Target: acyl carrier protein, sequence: MEKTMEREEIIETIKGFLVEEFEVEEDLIEPNANLKETLDLDSLDYVDLVVIIESHFGFKVTAEDFTDIHTFEDFYNFVNNRLNG
Starting design, a nanobody, numbered sequentially along the chain shown: EVQLVESGGGLVQAGGSLGLSCSASGLTVSSYANGWYRQAPGKQREFVARITIRGRTKYADTVKGRFTISRDNAKNTVYLQMNSLKPEDTAVYYCSSDLPLGEEYWGQGTLVTVSS

Here is the predicted structure of the unmutated complex.
């Protein structure tokens, strides 16, 4: 079994780029918080987010991948499944 | 392999200007956060400027208003424009490309000397 990143490392990476690229306060990035509302995302921000995810994790995402991603915990699970699953 | 190569360093008179370049190979600069750091003799390396993947810029307080970081994706090059130079800006300047908790790359540095 080969893992590319541990779950905690994934979480820290996501928080890091959300704070740096989207200027969100780290304290607001809680597992059950709504991703779209917390980040105040619009359509242009999703394009940027796709690029940033590929840069940090090496896999591509699409708008359809975000259909079931509502909370930060959903986001962490999604990334974990793509890297490790 | 990844290489970052700084150029443009040299001797300049106080009050003058100098432009530094950082040419990258083996990576695409727009996929990384890019930065400039400097180290004066006998001092620790210190942050100068940073440009994020989205293009947001940050500067050390000591250089705000005088230095500008930029990026030319077509040339795969990061720049630092230094204006109103002071003797305390004398240092070896290093460019970097990094991701949070991930890859980190550094150039070998270019010397900037500001004379009074």
């Amino acid at each position: 079994m080969e893992k590319t990143m541990e779950r905690e490392e994934i979480i820290e990476t996501i928080k890091g780029f959300l704070v740096e690229e989207f200027e969100v306060e780290e304290d607001l990035i809680e597992p059950n918080a709504n991703l779209k509302e917390t980040l105040d995302l619009d359509s242009l921000d999703y394009v940027d987010l796709v690029v940033i995810i590929e840069s940090h994790f090496g896999f591509k995402v699409t708008a359809e991948d975000f259909t079931d991603i509502h909370t930060f915990e959903d986001f962490y699970n999604f990334v974990n499944n793509r890297l490790n699953g | 392999e990844v290489q970052l190569v700084e150029s443009g360093g040299g001797l300049v008179q106080a009050g003058g200007s100098l432009g530094l370049s950082c040419s990258a190979s083996g990576l695409t600069v727009s996929s990384y956060a890019n930065g400039w750091y400097r180290q004066a003799p006998g001092k620790q390396r210190e942050f100068v400027a940073r440009i994020t993947i989205r293009g947001r810029t940050k500067y050390a307080d000591t250089v705000k208003g005088r230095f500008t970081i930029s990026r030319d994706n077509a040339k795969n090059t990061v720049y630092l424009q230094m204006n109103s130079l002071k003797p305390e800006d004398t240092a070896v300047y290093y460019c970097s490309s990094d991701l949070p908790l991930g890859e980190e790359y550094w150039g070998q540095g270019t010397l900037v000397t500001v004379s009074s």
Every structure here is computed, and whether a change strengthens, weakens or preserves binding is likewise a computational judgement, not a measurement.

The first variant carries Ser31 to Asp in CDR1, with Thr52 to Asn and Arg54 to Leu in CDR2. The model suggests that this trio leaves affinity for the target lower than before, so the starting design remains the working design. There, Ser31 makes a backbone hydrogen bond to the target's Ser55, and Thr52 packs on Glu20 and hydrogen-bonds to Glu21. Arg54 forms salt bridges with the target's Asp45 and Asp48, and its side chain also bonds to the backbone of Glu21. The variant has no reliably predicted pose, so its own contacts are unknown. A likely factor is that leucine can offer neither the charge nor the hydrogen bond of Arg54, though three mutations share the result.

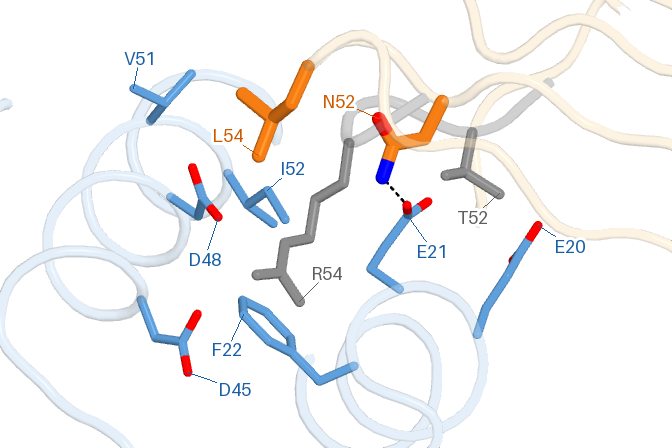
Binder mutations Arg54 to Leu and Thr52 to Asn (old side chains gray, new ones orange) near target residues Glu20, Glu21, Asp45 and Asp48 (blue). Only one of the repeated predictions is pictured each time, with dashes for its possible hydrogen bonds; some don't hold up in repeat predictions, and the text doesn't count them.

The next variant pairs Ser31 to Asn in CDR1 with Arg56 to Ile in CDR2. With these two mutations, the binder is expected to bind more tightly, and the variant becomes the working design. Asn31 keeps the backbone hydrogen bond to the target's Ser55. Arg56 starts with a salt bridge to the target's Glu23 and a side-chain hydrogen bond to the backbone of Glu20; Ile56 gives up both and packs on Glu21 and Glu23 instead. The listed contacts do not explain the gain, since polar interactions are lost and little visibly replaces them. Nor can the two mutations be told apart.

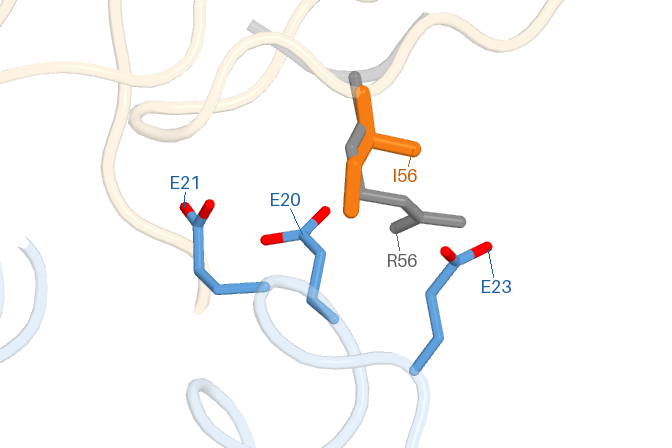
Binder mutation Arg56 to Ile beside target residues Glu20, Glu21 and Glu23.

Arg54 to Lys in CDR2 comes together with Pro100 to Leu in CDR3: binding is predicted to deteriorate greatly versus the working design, which is kept. Arg54 still bridges the target's Asp45 and Asp48 and packs on Glu21, Phe22, Asp48 and Ile52, while Pro100 rests against His56. No dependable pose emerges for the variant. Lysine preserves the positive charge, so if position 54 contributes to the loss, charge alone is probably not enough there. Leu100 may equally be responsible.

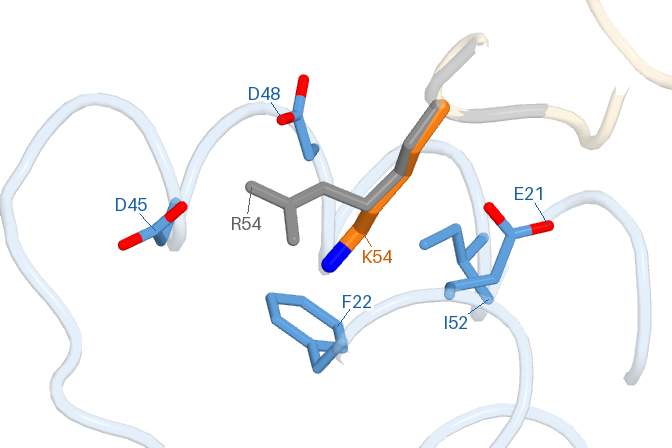
Binder mutation Arg54 to Lys, laid onto the earlier design's pose, with target residues Glu21, Phe22, Asp45, Asp48 and Ile52.

Two CDR2 positions change in the next variant, Ile53 to Tyr and Ile56 to Gly. The model suggests that the pair leaves affinity for the target far lower than before, and the working design stands. In it, Ile53 makes a backbone hydrogen bond to the target's Glu21 and packs on Glu21 and Ile52, while Ile56 lies against Glu21 and Glu23. The variant's contacts cannot be read with confidence. Glycine has no side chain to pack with, which may contribute, but the much larger aromatic ring at position 53 is just as plausible a cause.

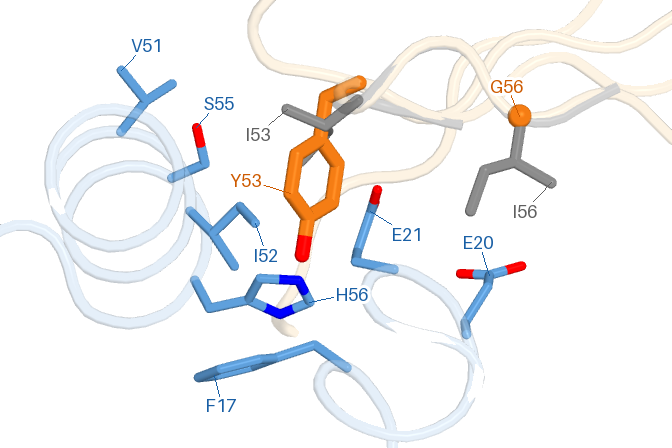
Binder mutations Ile53 to Tyr and Ile56 to Gly, laid onto the earlier design's pose, near target residues Glu20, Glu21, Ile52 and His56.

With Asn31 to Leu in CDR1 and Ile56 to Arg in CDR2, the binder is expected to bind less tightly, so neither mutation is carried forward. This variant does have a readable interface. Leu31 retains the backbone hydrogen bond to the target's Ser55, and Arg56 restores the salt bridge with Glu23 and the bond to the backbone of Glu20. The contacts therefore look richer while the prediction gets worse, and they do not explain why. The useful warning is that a salt bridge at position 56 does not guarantee a better design.

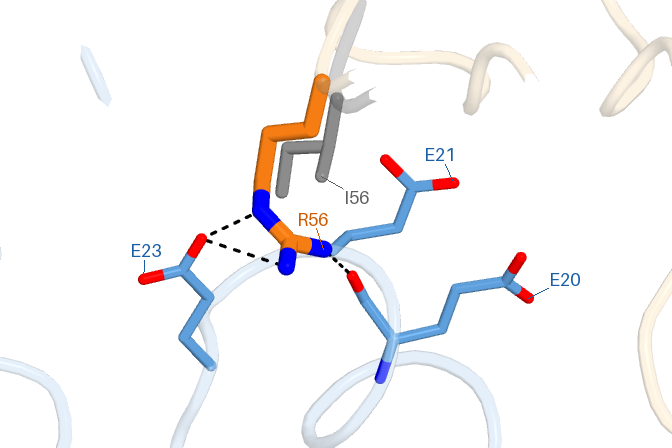
Binder mutation Ile56 to Arg beside target residues Glu20, Glu21 and Glu23.

Asn31 to Asp in CDR1 joins Leu101 to Ile in CDR3: binding is predicted to fall far below that of the working design, which does not change. Asn31 holds the target's Ser55 through its backbone, and Leu101 packs on Thr13. The variant yields no trustworthy pose. Isoleucine is a modest, still hydrophobic replacement. Aspartate adds a negative charge close to the target's acidic Glu54, so repulsion is a reasonable suspicion, though not an isolated effect.

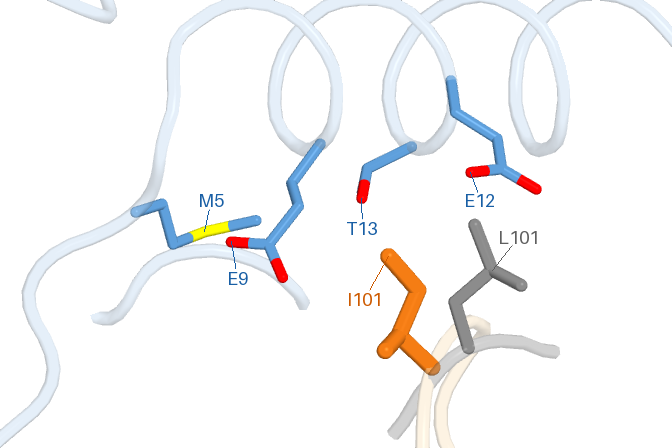
Binder mutation Leu101 to Ile, laid onto the earlier design's pose, near target residues Met5, Glu9, Glu12 and Thr13.

Next come Thr52 to Ile in CDR2 and Leu99 to Glu in CDR3. The model suggests that this combination leaves affinity for the target far lower than before, and the working design is retained. Thr52 packs on the target's Glu20 and hydrogen-bonds to Glu21; Leu99 packs on Ser55 and His56. How the variant would sit is unclear. Isoleucine's side chain cannot hydrogen-bond, so the link to Glu21 would probably be lost, but the new acid at position 99 could matter as much.

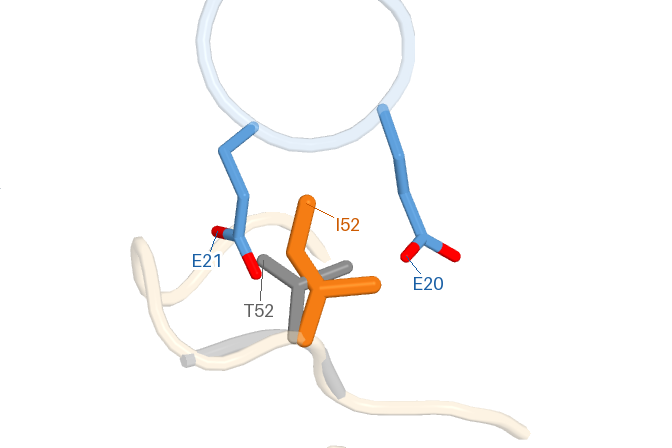
Binder mutation Thr52 to Ile, laid onto the earlier design's pose, beside target residues Glu20 and Glu21.

With Leu99 to Glu and Pro100 to Val, both in CDR3, the binder is expected to bind far less tightly, and the working design holds its place. Leu99 packs on the target's Ser55 and His56, and Pro100 also touches His56. The variant's pose is too uncertain to compare. Valine remains hydrophobic, whereas glutamate swaps a hydrophobic side chain for a charged one, a likely handicap where the original contact is packing. Leu99 to Glu has now appeared in two poor variants, each time with a partner.

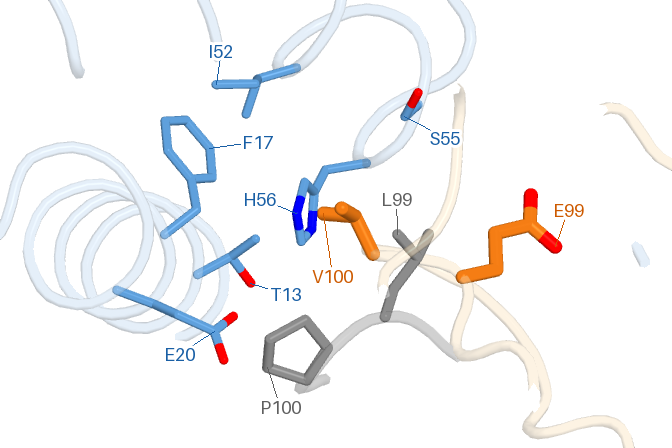
Binder mutations Pro100 to Val and Leu99 to Glu, laid onto the earlier design's pose, near target residues Thr13, Ile52, Ser55 and His56.

Asn31 to His in CDR1 is combined with Thr52 to Arg in CDR2: binding is predicted to deteriorate sharply versus the working design, which remains in force. The residues being replaced supply a backbone hydrogen bond to the target's Ser55 and a hydrogen bond to Glu21, respectively. An arginine facing Glu20 and Glu21 looks attractive on charge alone, yet the variant has no settled pose in which to check for a new salt bridge. The available contacts do not explain the loss.

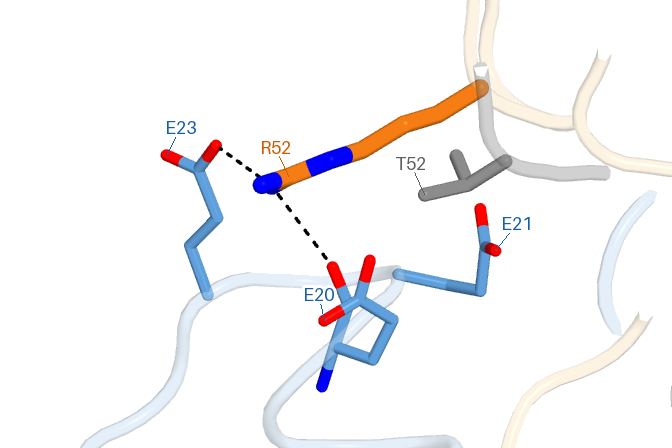
Binder mutation Thr52 to Arg beside target residues Glu20, Glu21 and Glu23.

Thr52 to Arg returns, this time with Ile56 to His, also in CDR2. The model suggests that these mutations leave affinity for the target far lower than before, and the working design is unchanged. Thr52 contacts the target's Glu20 and Glu21, and Ile56 packs on Glu21 and Glu23. Again the pose cannot be trusted, so the contacts offer no explanation. Arg52 has now failed to help beside two different partners, which weakens the simple idea that more positive charge here must be better.

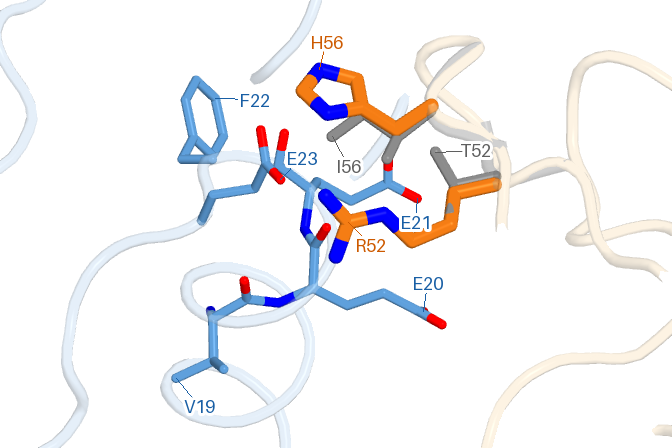
Binder mutations Thr52 to Arg and Ile56 to His, laid onto the earlier design's pose, near target residues Glu20, Glu21 and Glu23.

Two CDR1 positions change next, Asn31 to Arg and Ala33 to Pro. With them, the binder is expected to bind far more tightly, and the variant becomes the working design. Arg31 keeps the backbone hydrogen bond to the target's Ser55 and adds a salt bridge with Glu54, a natural match of opposite charges that probably helps. Ala33 has no steady target contact, and Pro33 gains only marginal ones with Glu21 and His56. Elsewhere, Tyr32 now packs on Ser55, and Pro100 moves from His56 to Ser55 and Gly58, while Leu99 loses its packing on Ser55 and His56. Pro33's share of the gain remains unknown.

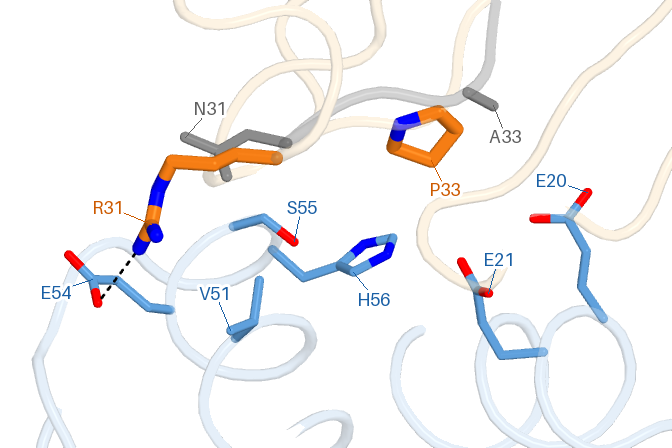
Binder mutations Asn31 to Arg and Ala33 to Pro near target residues Glu21, Glu54, Ser55 and His56.

Three neighbouring CDR3 mutations follow, Pro100 to Ser, Leu101 to Tyr and Gly102 to Asp: binding is predicted to drop far below that of the working design, which is kept. There, Pro100 packs on the target's Ser55, Phe57 and Gly58. Leu101 packs on Lys3, Met5 and Phe57, with backbone hydrogen bonds to Lys3 and His56; Gly102 makes only slight contact with Lys3. The variant lacks a credible pose. Serine offers less hydrophobic surface to Phe57 than proline does, one possible reason among three changes.

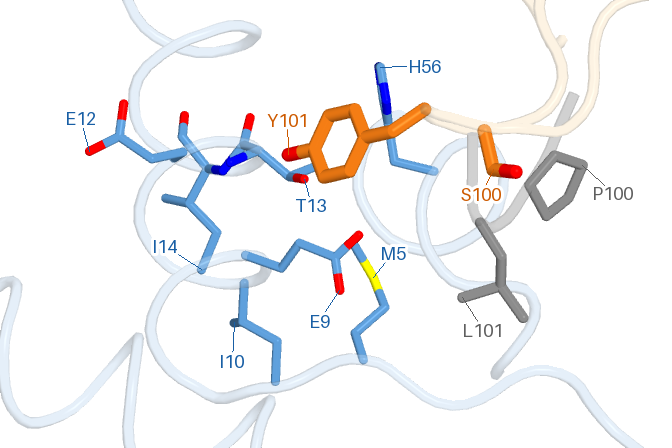
Binder mutations Leu101 to Tyr and Pro100 to Ser, laid onto the earlier design's pose, near target residues Met5, Ile10, Thr13 and His56.

Arg31 to Asp in CDR1 is tried with Pro100 to Tyr in CDR3. The model suggests that the pair leaves affinity for the target far lower than before, so the working design stays. Arg31 pairs with the target's Glu54, and Pro100 packs on Ser55, Phe57 and Gly58. No firm pose is available for the variant. Aspartate reverses the charge facing Glu54, likely turning attraction into repulsion, but the bulkier Tyr100 could also disturb its surroundings.

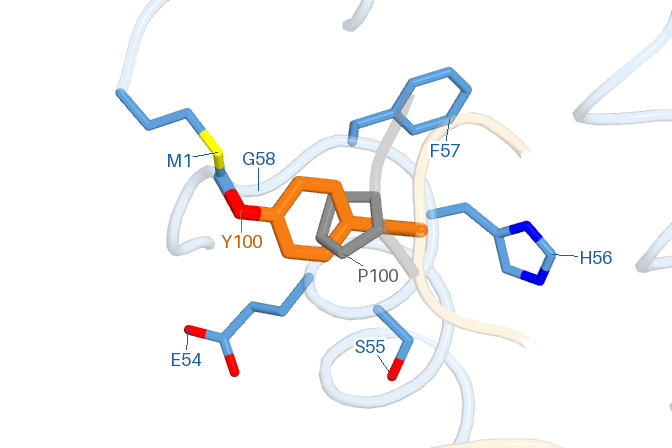
Binder mutation Pro100 to Tyr near target residues Glu54, Ser55, His56, Phe57 and Gly58.

With Ile53 to Arg and Arg54 to Met, neighbours in CDR2, the binder is expected to bind far less tightly, and the working design is not replaced. Ile53 packs on the target's Ile52 and makes a backbone hydrogen bond to Glu21; Arg54 bridges Asp45 and Asp48. The variant's interface is unresolved. Methionine is uncharged and cannot form those salt bridges, a probable cost that an arginine next door evidently does not make up for.

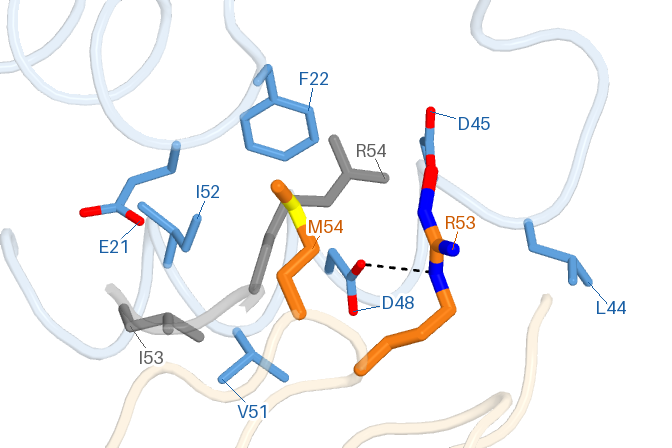
Binder mutations Arg54 to Met and Ile53 to Arg near target residues Glu21, Asp45, Asp48 and Ile52.

Tyr32 to Asn in CDR1 accompanies Arg54 to Val in CDR2: binding is predicted to deteriorate heavily versus the working design, which carries on. Tyr32 packs on the target's Ser55, while Arg54 keeps its salt bridges with Asp45 and Asp48 and its bonds to Glu21. With no solid pose to examine, the new contacts stay unknown. Valine is short and uncharged, so losing the ionic contacts is the likelier problem, although Asn32 is not cleared.

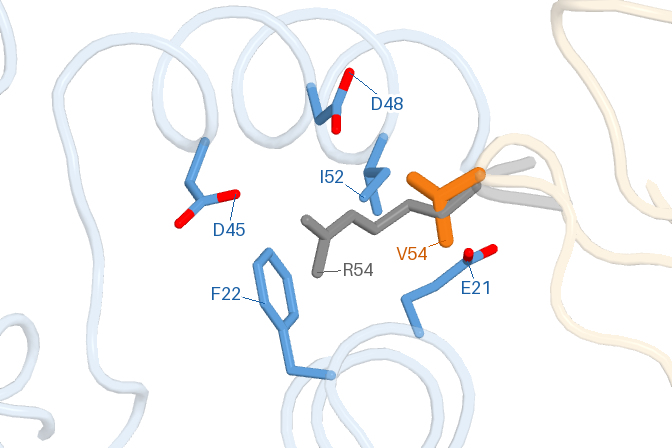
Binder mutation Arg54 to Val, laid onto the earlier design's pose, with target residues Glu21, Phe22, Asp45, Asp48 and Ile52.

The next variant combines Tyr32 to His in CDR1, Ile56 to Val in CDR2 and Glu103 to Arg in CDR3. The model suggests that the three leave affinity for the target higher than before, and they are carried forward. His32 makes less contact with the target's Ser55 than Tyr32 does, and Pro100 loses its packing there. Val56 still packs on Glu23. Arg103 comes only marginally close to Glu2, where Glu103 has no steady contact. Replacing an acid with a base near an acidic residue may help, but the contacts are too slight to settle it.

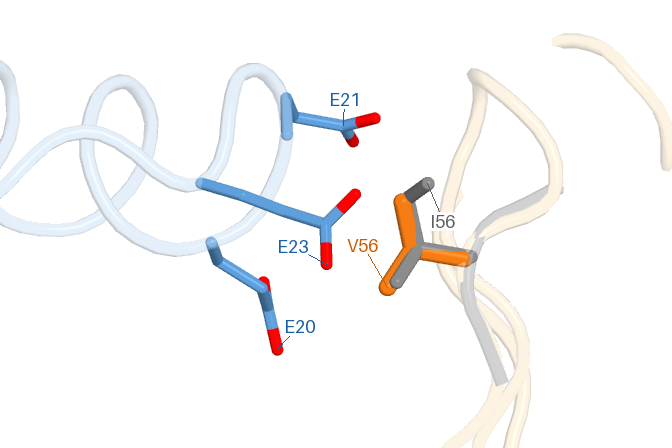
Binder mutation Ile56 to Val beside target residues Glu20, Glu21 and Glu23.

With Arg50 to Leu and Ile53 to Leu, both in CDR2, the binder is expected to bind far less tightly, leaving the working design in place. Arg50 forms a salt bridge with the target's Glu20 and packs on it; Ile53 packs on Ile52 and makes a backbone hydrogen bond to Glu21. The variant's pose is not dependable. Leucine at position 50 cannot pair with Glu20's charge, a plausible reason for the loss, while Ile53 to Leu is a subtler change whose effect stays hidden.

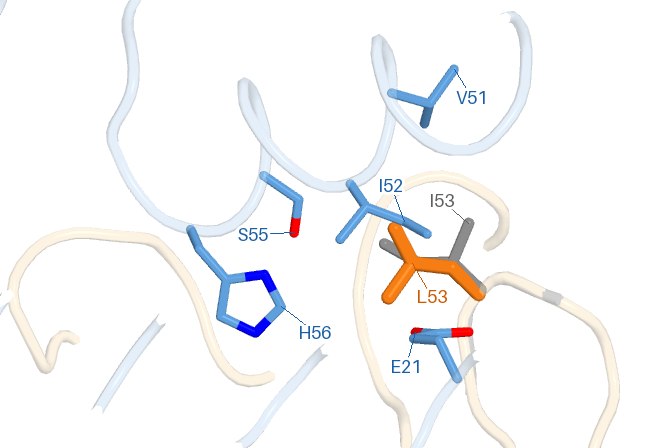
Binder mutation Ile53 to Leu, laid onto the earlier design's pose, near target residues Glu21, Val51, Ile52, Ser55 and His56.

Arg31 to Gln in CDR1 is paired with Val56 to Tyr in CDR2: binding is predicted to deteriorate versus the working design, which is kept. Here the contacts can be compared. Gln31 still packs on the target's Val51 and keeps the backbone hydrogen bond to Ser55, but the salt bridge with Glu54 is gone. Tyr56 packs on Glu21 and Glu23 and hydrogen-bonds to Glu23, and Ile53 also gains packing on Glu21. The lost ionic contact probably outweighs these additions, though Tyr56 may carry a cost of its own.

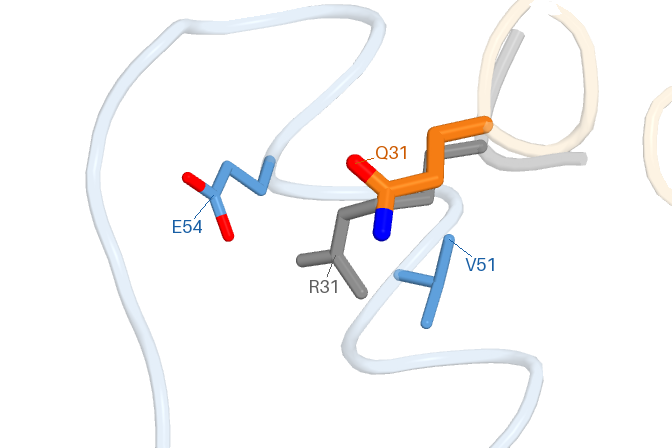
Binder mutation Arg31 to Gln beside target residues Val51 and Glu54.

The best design overall is the one with Arg31, His32, Pro33, Val56 and Arg103, predicted to bind far more tightly than the starting design: EVQLVESGGGLVQAGGSLGLSCSASGLTVSRHPNGWYRQAPGKQREFVARITIRGVTKYADTVKGRFTISRDNAKNTVYLQMNSLKPEDTAVYYCSSDLPLGREYWGQGTLVTVSS

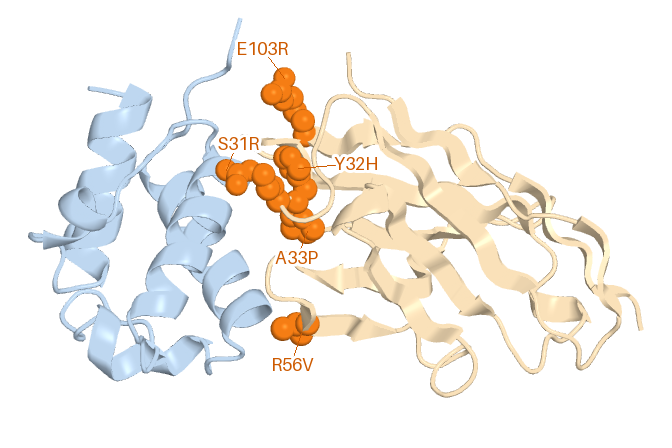
The whole final complex, with the target in pale blue, the binder in pale orange and the side chains that differ from the start as orange spheres.

For this target, the predictions favor a binder that places a few positive charges precisely against an acidic surface. Arg54 is the clearest case: it meets Asp45, Asp48 and Glu21, and variants with Leu, Lys, Met or Val there all fare worse, though always with other mutations present. Arg50, facing Glu20, also looks worth keeping, on the evidence of a single paired change. At position 31, Arg suits Glu54; Asp accompanies a loss each time it appears, and Gln gives up the salt bridge.

More charge is not always better. Thr52, small and able to hydrogen-bond to Glu21, is favored over the Asn, Ile and Arg variants tried. At position 56, the gains come with Ile and then Val, while Arg, Gly, His and Tyr appear in weaker variants; partners always change too, so a compact hydrophobic side chain is a preference, not a proven rule.

Ile53 is best left alone, as Tyr, Arg and Leu all coincide with large predicted losses. In CDR3, keep Pro100 and Leu101 against the target's Phe57 and neighbouring residues, and avoid an acid at position 99. His32, Pro33 and Arg103 belong to successful combinations, but their separate contributions are unknown, so testing each alone would be informative.